Changes to a nanobody against a Paenibacillus STAS/SEC14 domain-containing protein

The target is a STAS/SEC14 domain-containing protein from Paenibacillus.

Target sequence: MSTANVLDKQKRIIEIKWIGLPKPEEVDRLTERVLLLRSEFSSPTFKVLVDMRESLVFSKESQARLVEHQRQLRDSGMSHAAIITQKALTTMQLKRSAREAGNDTESHFENADEALGFLQSQA

Starting nanobody, numbered sequentially along the chain: QVQLVESGGGLVQPGGSLRLSCAASRSLEDFFGVGWYRQAPGKERESVASHFKYGGTIYADSVKGRFTISRDNAKNTVYLQMNSLKPEDTAVYYCTTKKIYGRENSWGQGTQVTVSS

Backbone model:
């Protein structure tokens, strides 16, 4: 089951971990979860660490919901997203979704510590 | 496209209560979220409360513990129960929806709430 949790409250980092093959409803529920977590930050911006290492390829329908997921996070103040991926197909799918959502906040990493360090160095 | 009609506003003394209603012309389940904003004279519109499709709620700090948002999907209606009202709650209150896809919110015409002795 995919999860979202506050990883670093001071730096305003939320961790999203996609697991398996999320259904469209699961993508929407996770979006709501992230917005609720974000609402507890007093800053206009927040950052997201996205762990894709246990995710399978999203179905076409779930990818459409992922586009809306990214739009809603951007509208709510997501300034940076660090994506942990080790699979070319998953990386391509995320980049397609980001282009469709007009989301230019993503940076991609294979190493989790490097991804987190990147986010911690941002304002 | 959805039509939203707010009602329940009025003049109330400090400490009083009001319940706002917002009737929607289509199912609330079509939207990712519904909510209430308010705008006082000379101020920017601000979010008061939001109710998301899967049950999550968000409140402005200034109203937490005093206001409660709820919805009745069978009646396509959103409610805002406002208790312990203060003069600073005086504003026009607007109902809004957020679509599952896209960025466009729909807005009603608003209902005036005045808290004054």
């Amino acid at each position: 089951m995919s999860t979202a949790n506050v990883l670093d409250k001071q730096k305003r980092i939320i961790e999203i971990k996609w697991i398996g093959l999320p259904k469209p409803e699961e993508v929407d529920r996770l979006t709501e979860r992230v917005l609720l977590l974000r609402s507890e930050f007093s800053s206009p911006t927040f950052k997201v660490l996205v762990d894709m290492r246990e995710s399978l390829v999203f179905s076409k329908e779930s990818q459409a919901r992922l586009v809306e997921h990214q739009r809603q996070l951007r509208d709510s103040g997501m300034s940076h997203a660090a994506i942990i991926t080790q699979k070319a197909l998953t990386t391509m799918q995320l980049k397609r979704s980001a282009r469709e959502a007009g989301n230019d906040t993503e940076s991609h990493f294979e190493n989790a510590d490097e991804a987190l360090g990147f986010l911690q160095s941002q304002a | 496209q959805v039509q939203l009609v707010e009602s329940g506003g009025g003049l109330v003394q400090p400490g009083g209560s009001l319940r706002l209603s917002c009737a929607a012309s289509r199912s609330l389940e079509d939207f990712f979220g519904v909510g209430w904003y308010r705008q006082a004279p000379g101020k920017e519109r601000e979010s008061v409360a939001s109710h998301f499709k899967y049950g999550g709620t968000i409140y402005a700090d200034s109203v937490k513990g005093r206001f409660t948002i709820s919805r009745d999907n069978a009646k396509n209606t959103v409610y805002l129960q406002m208790n312990s009202l203060k003069p600073e709650d005086t504003a026009v209150y607007y109902c809004t929806t957020k679509k599952i896809y896209g960025r466009e919110n729909s807005w009603g015409q608003g209902t005036q709430v005045t808290v004054s002795s």

The structures and binding effects described here may be plausible, but all are computed and none is measured.

Trial 1 makes two changes to the starting nanobody, Y54->F in CDR2 and I100->L in CDR3. Y54 lies against target D28, R29 and E32, with a backbone hydrogen bond to E32. I100 rests on target R65 and bonds to it through the backbone. The pair is predicted to boost binding and becomes the incumbent. F54 keeps the tyrosine's contacts and adds target E25, while L100 retains only the hydrogen bond. This trial alone cannot apportion the gain.

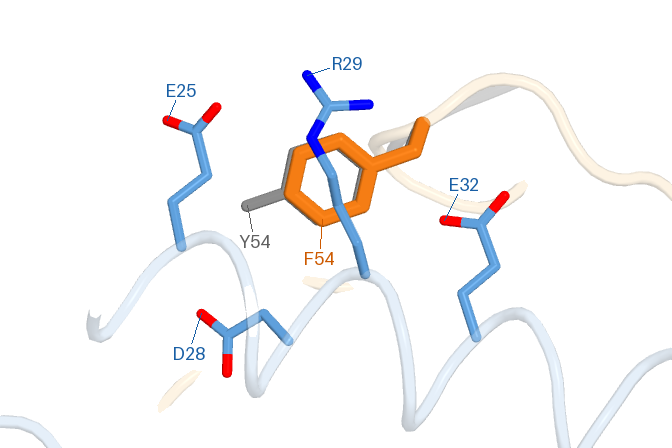
Y54->F beside target E25, D28, R29 and E32, with the old side chain in gray, the new one in orange and target residues in blue. Throughout, dashed lines are the polar contacts of just the one model drawn; the text goes by what most predictions agree on, which may be fewer bonds.

Trial 2 tests Y101->H in CDR3, where the tyrosine leans on target R65. The modelled interface deteriorates sharply, and the variant cannot be placed reliably on the target. The smaller, more polar imidazole probably offers the arginine a poorer surface than the tyrosine ring does.

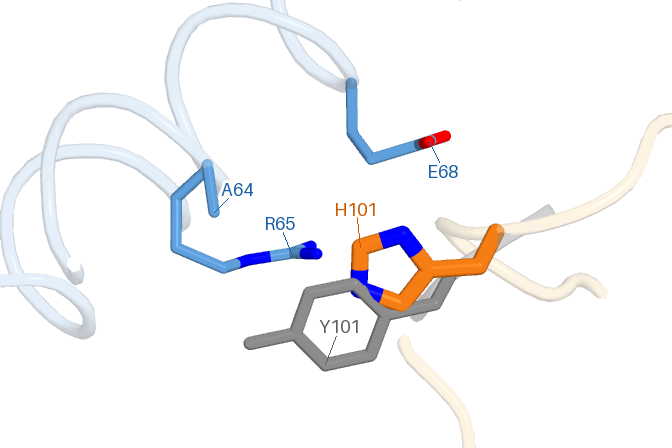
Y101->H, overlaid on the earlier design's pose, with target A64, R65 and E68.

In trial 3, L100->H replaces the CDR3 leucine whose backbone bonds to target R65. This is predicted to weaken binding. H100 makes no lasting contact, and binder G102 loses its backbone hydrogen bond to target E68. The leucine may help shape the loop so that both bonds can form.

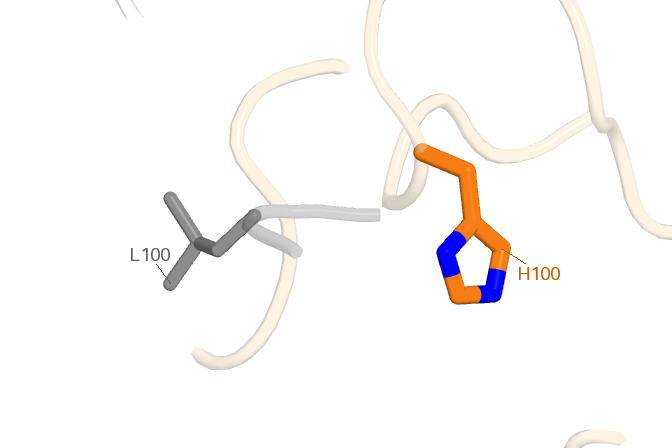
L100->H, with the old binder overlaid on the new pose and no target residue near enough to draw.

Trial 4 introduces G55->I at a CDR2 glycine whose backbone hydrogen-bonds to target E32. The change is predicted to be strongly deleterious, and no dependable binding pose emerges. With the main chain so close to the target helix, there is probably no room for a branched side chain.

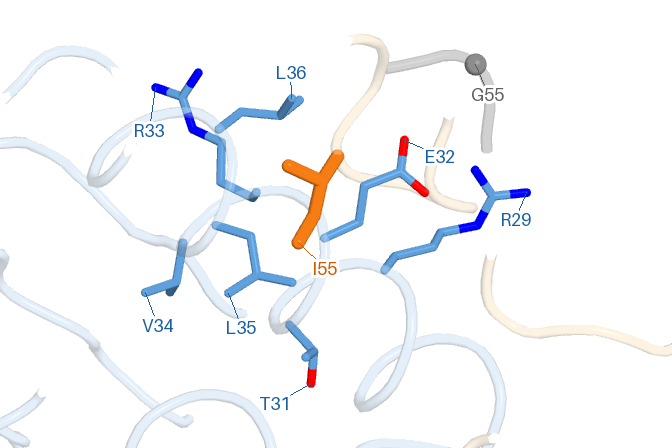
G55->I, overlaid on the earlier design's pose, with target R29 and T31 through L36.

Trial 5 tries G55->K, putting a flexible, positive side chain on the same backbone link to target E32. Predicted binding falls steeply, again without a trustworthy pose. Lysine could in principle pair with the glutamate, so the result suggests that glycine's small size or backbone freedom matters more than charge.

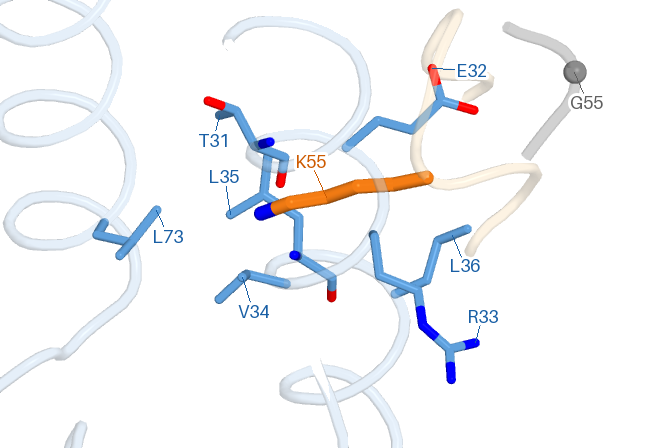
G55->K, overlaid on the earlier design's pose, with target T31 through L36 and L73.

Trial 6 exchanges the CDR3 ring lying against target R65 for a small amide, Y101->N. This is predicted to diminish binding greatly, and the placement of the nanobody becomes uncertain. Asparagine can form hydrogen bonds, but it lacks the broad aromatic face that the arginine seems to need.

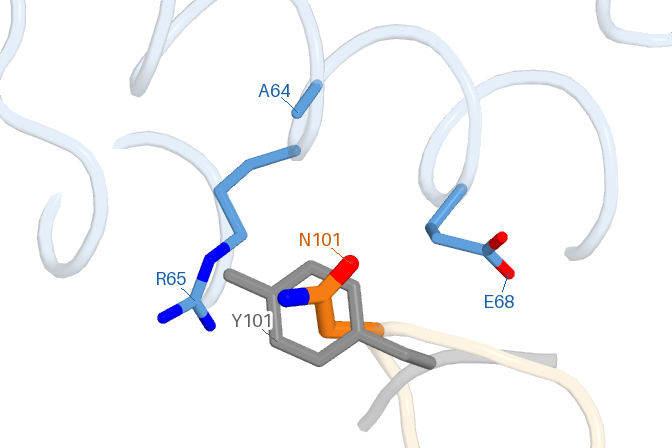
Y101->N near target A64, R65 and E68.

Trial 7 makes E104->G, removing a CDR3 glutamate that has no consistent contact with the target. The modelled interface improves, and the variant becomes the incumbent. G104 makes no contact either, but binder F52 now meets target L36 and binder Y101 meets target E68, while binder R103 leaves target R71. The effect looks indirect. Glycine may let the loop settle differently, or shedding a negative charge may help on a face that carries several acidic residues.

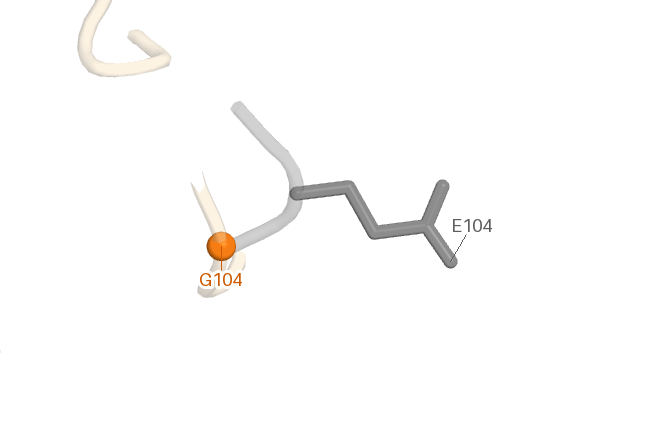
E104->G, with no target residue near enough to draw.

Trial 8 restores the CDR2 tyrosine, F54->Y, where the phenylalanine covers target E25, D28, R29 and E32. The reversal is predicted to be deleterious, so F54 stays. Y54 touches the same residues and keeps the backbone bond to E32, although binder F32 loses target D28. The contacts say little about why. Perhaps the ring sits on the carbon portions of these charged side chains, where a hydroxyl gives up water for little return.

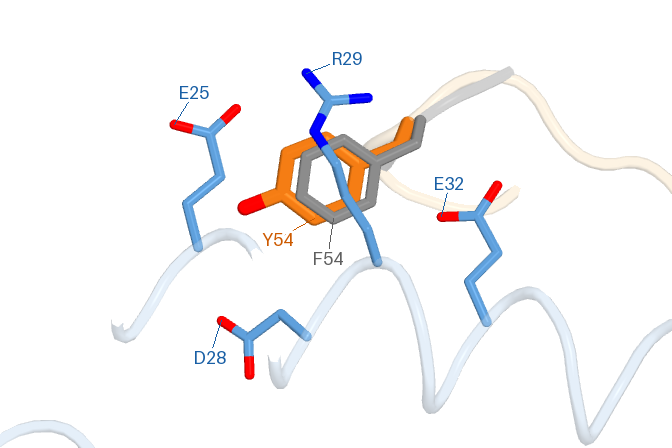
F54->Y against target E25, D28, R29 and E32.

In trial 9, L100->W enlarges the CDR3 residue that bonds to target R65 through its backbone. The change is predicted to weaken binding severely. W100 reaches target D28 and R65, but the hydrogen bond is gone. Binder F32 also loses D28, and binder Y101 and G102 both lose target E68. The indole appears to gain its own contacts by displacing its neighbors.

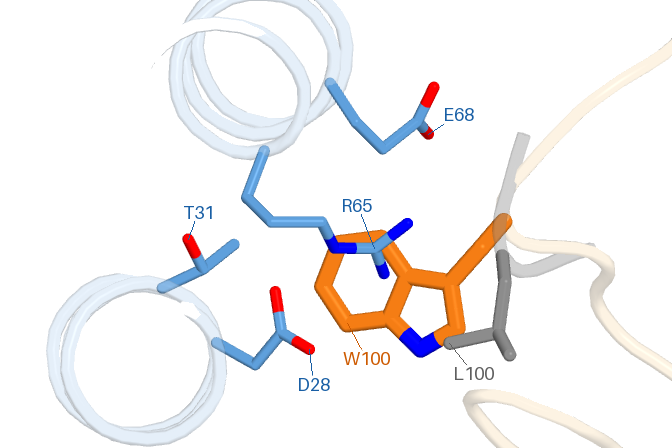
L100->W among target D28, T31, R65 and E68.

Trial 10 turns to CDR1 with G33->I, at a glycine that makes no sustained target contact. The modelled interface deteriorates markedly. I33 finds no partner, while binder F32 loses target D28 and binder G102 loses its bond to target E68. Losses in two loops suggest that the added bulk disturbs how CDR1 and CDR3 sit together.

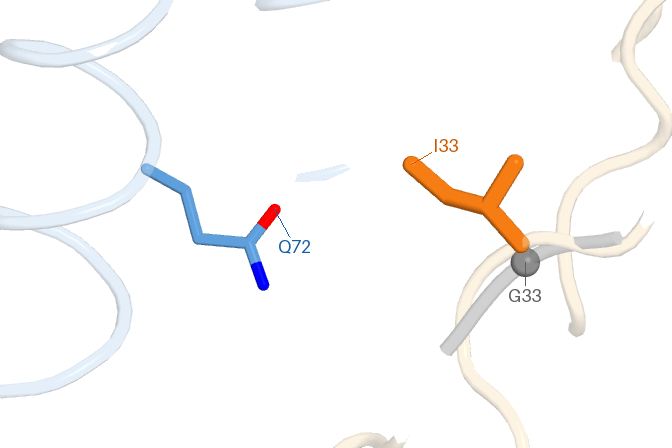
G33->I near target Q72.

Trial 11 tests I58->W in CDR2, where the isoleucine nestles against target L36 and S39. This is predicted to be highly deleterious, leaving no credible pose for the complex. A compact aliphatic group suits the target leucine, and the rigid indole is probably too large for this spot on the helix.

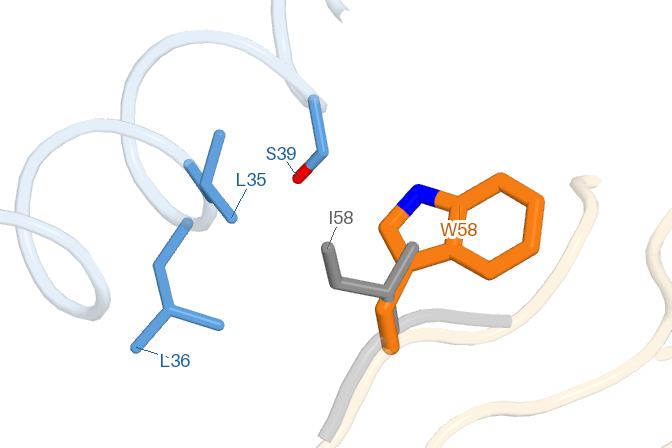
I58->W, overlaid on the earlier design's pose, with target L35, L36 and S39.

Trial 12 makes R103->I at the CDR3 arginine that forms a salt bridge with target D75. Binding is predicted to diminish substantially. I103 has no stable partner, and binder F32, L100 and Y101 lose their links to target D28, R65 and E68, respectively. Binder K98 gains a hydrogen bond and closer contact with target Q72, which does not compensate. The salt bridge likely anchors the loop, a job that a short, uncharged side chain cannot do.

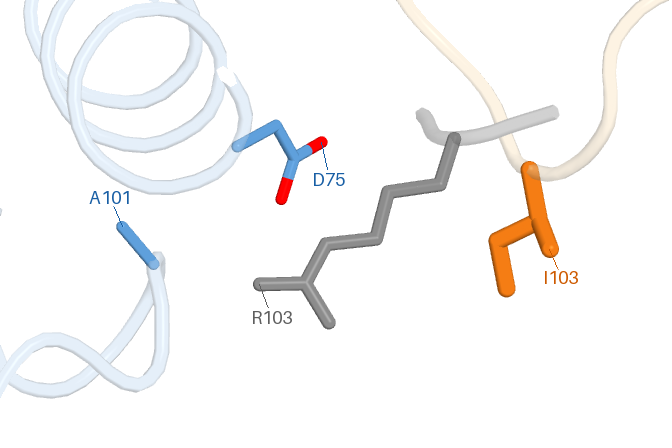
R103->I near target D75 and A101.

Trial 13 removes a single hydroxyl, Y101->F, from the CDR3 ring that now touches both target R65 and E68. The change is predicted to weaken binding. F101 keeps R65 but loses E68, as does binder G102, and binder F52 loses target L36. New contacts from binder I58 to target L35 and binder R103 to target R71 do not make up the difference. A six-membered ring seems enough to preserve the pose, while the hydroxyl may help seat the loop by E68.

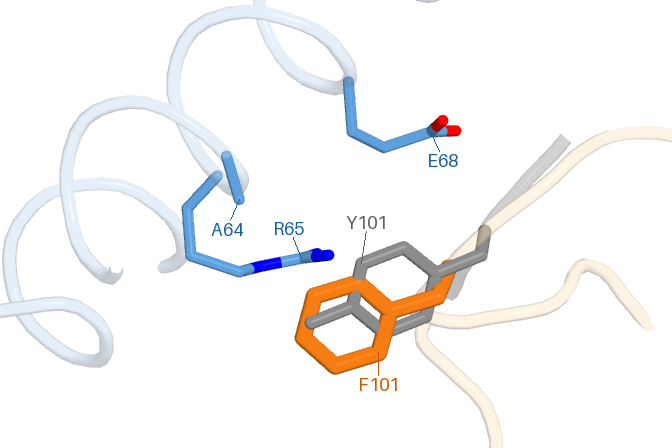
Y101->F beside target A64, R65 and E68.

Trial 14 puts an acid in place of the same ring between target R65 and E68, with Y101->D. The modelled interface deteriorates badly, and no reliable pose is found. Aspartate might attract R65, but it could also repel E68. Like histidine and asparagine, it lacks the large ring, which is the likelier common explanation.

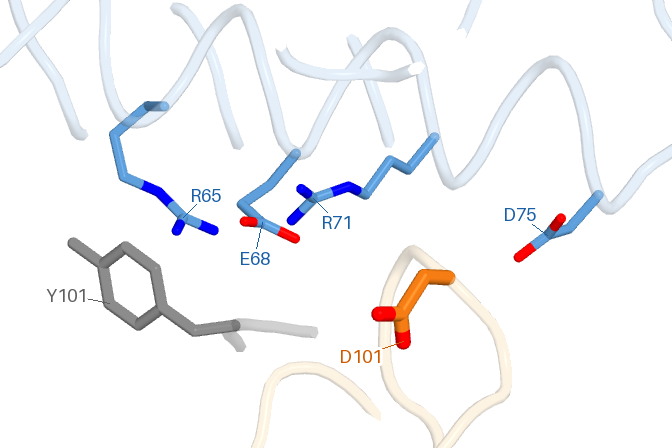
Y101->D, overlaid on the earlier design's pose, with target R65, E68, R71 and D75.

In trial 15, R103->Y swaps the salt-bridge partner of target D75 for an aromatic residue. This is predicted to be deleterious. Y103 only grazes target R71, binder F32 loses target D28, and binder G102 no longer bonds to target E68. Tyrosine costs less than isoleucine did, possibly because it is longer and partly polar, but neither supplies the positive charge that D75 appears to favor.

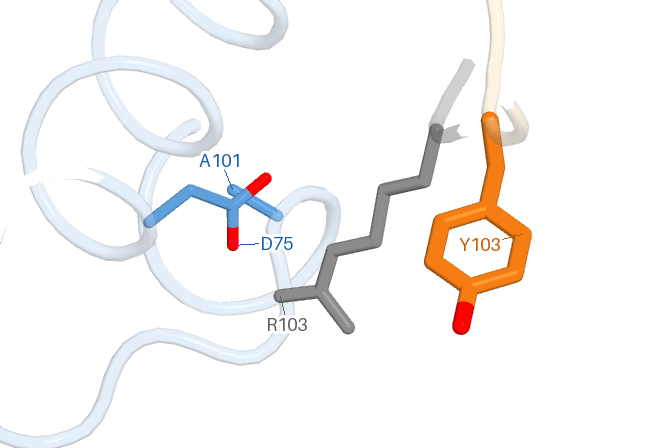
R103->Y near target D75 and A101.

Trial 16 introduces K98->M in CDR3, where the lysine just brushes target Q72. The change is predicted to strengthen binding and is kept in the new incumbent. M98 has no persistent target contact, and no other contact shifts, so the contacts do not explain the gain. One possibility is that a neutral chain of similar length is easier to shield from water than a lysine without an acidic partner.

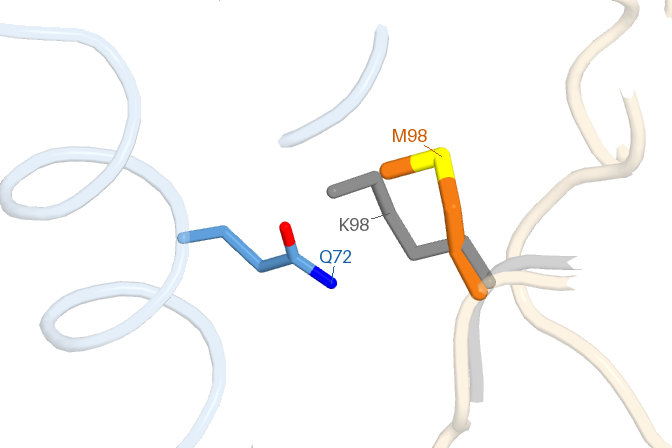
K98->M near target Q72.

Trial 17 combines T57->Y in CDR2 with L100->I in CDR3. T57 lightly touches target L36, and L100 has its backbone bond to target R65. Together the changes are predicted to diminish binding. Y57 still only skims L36, I100 keeps the bond and adds side-chain contact with R65, and binder I58 picks up target L35. These additions do not account for the decline, and the pair cannot show which change causes it.

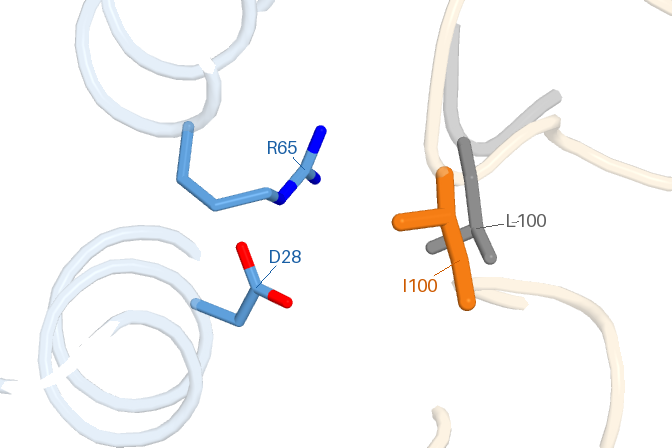
L100->I beside target D28 and R65.

Trial 18 makes L100->I alone, again replacing the leucine whose backbone bonds to target R65. The modelled interface deteriorates, and the incumbent keeps L100. I100 preserves the bond and lies against R65, and binder Y101 gains target A64, so lost contacts are not the cause. Branching next to the backbone may suit this loop less well than leucine's shape. This change could explain trial 17, leaving the effect of T57->Y unresolved.

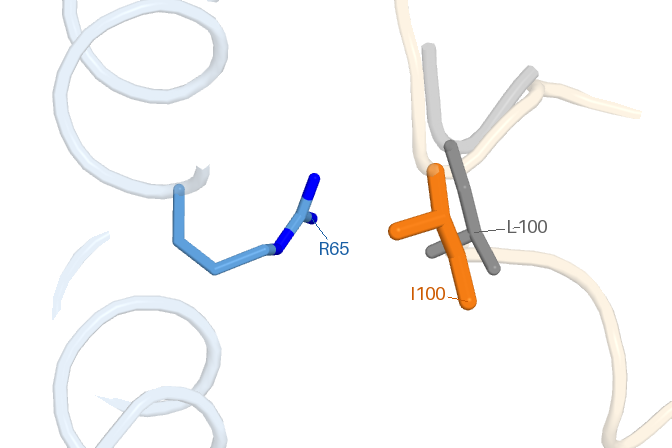
L100->I beside target R65.

The best design overall is the incumbent from trial 16, carrying Y54->F, K98->M, I100->L and E104->G. It is predicted to bind far better than the starting nanobody, and its interface is modelled with confidence.

Final nanobody: QVQLVESGGGLVQPGGSLRLSCAASRSLEDFFGVGWYRQAPGKERESVASHFKFGGTIYADSVKGRFTISRDNAKNTVYLQMNSLKPEDTAVYYCTTMKLYGRGNSWGQGTQVTVSS

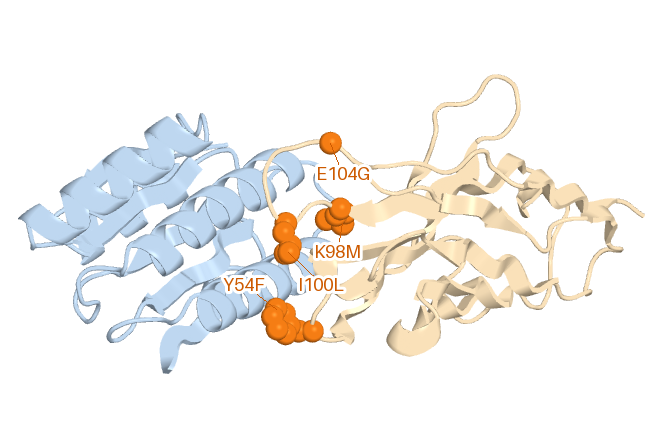
The whole final complex, with the target in pale blue, the binder in pale orange and side chains that differ from the start as orange spheres.

The predictions favor a binder that covers the target's helical stretch from E25 to S39 with nonpolar side chains and close backbone contact. Binder F32, never varied here, spans target D28, T31, E32, L35 and Q72, and binder F52, also unvaried, covers target E32, L35 and L36. The backbone of binder K53, F54, G55 and G56 hydrogen-bonds to target E32. In this region the models prefer phenylalanine to tyrosine at binder position 54, glycine at 55, and compact isoleucine at 58 against target L36 and S39.

Along the target's R65 to D75 stretch, the predictions favor a precisely shaped CDR3. It has leucine at 100 with a backbone bond to R65, tyrosine at 101 against R65 and E68, G102 bonding to E68, and arginine at 103 paired with D75. Away from direct contact, methionine at binder position 98 and glycine at 104 are preferred to the original charged residues.

The predictions argue against adding side chains at binder G33 or G55, putting tryptophan at 58 or 100, replacing Y101 with a smaller polar residue, or giving up the charge of R103. Extra contacts are not enough in these models, which favor keeping the backbone hydrogen bonds and the salt bridge in place.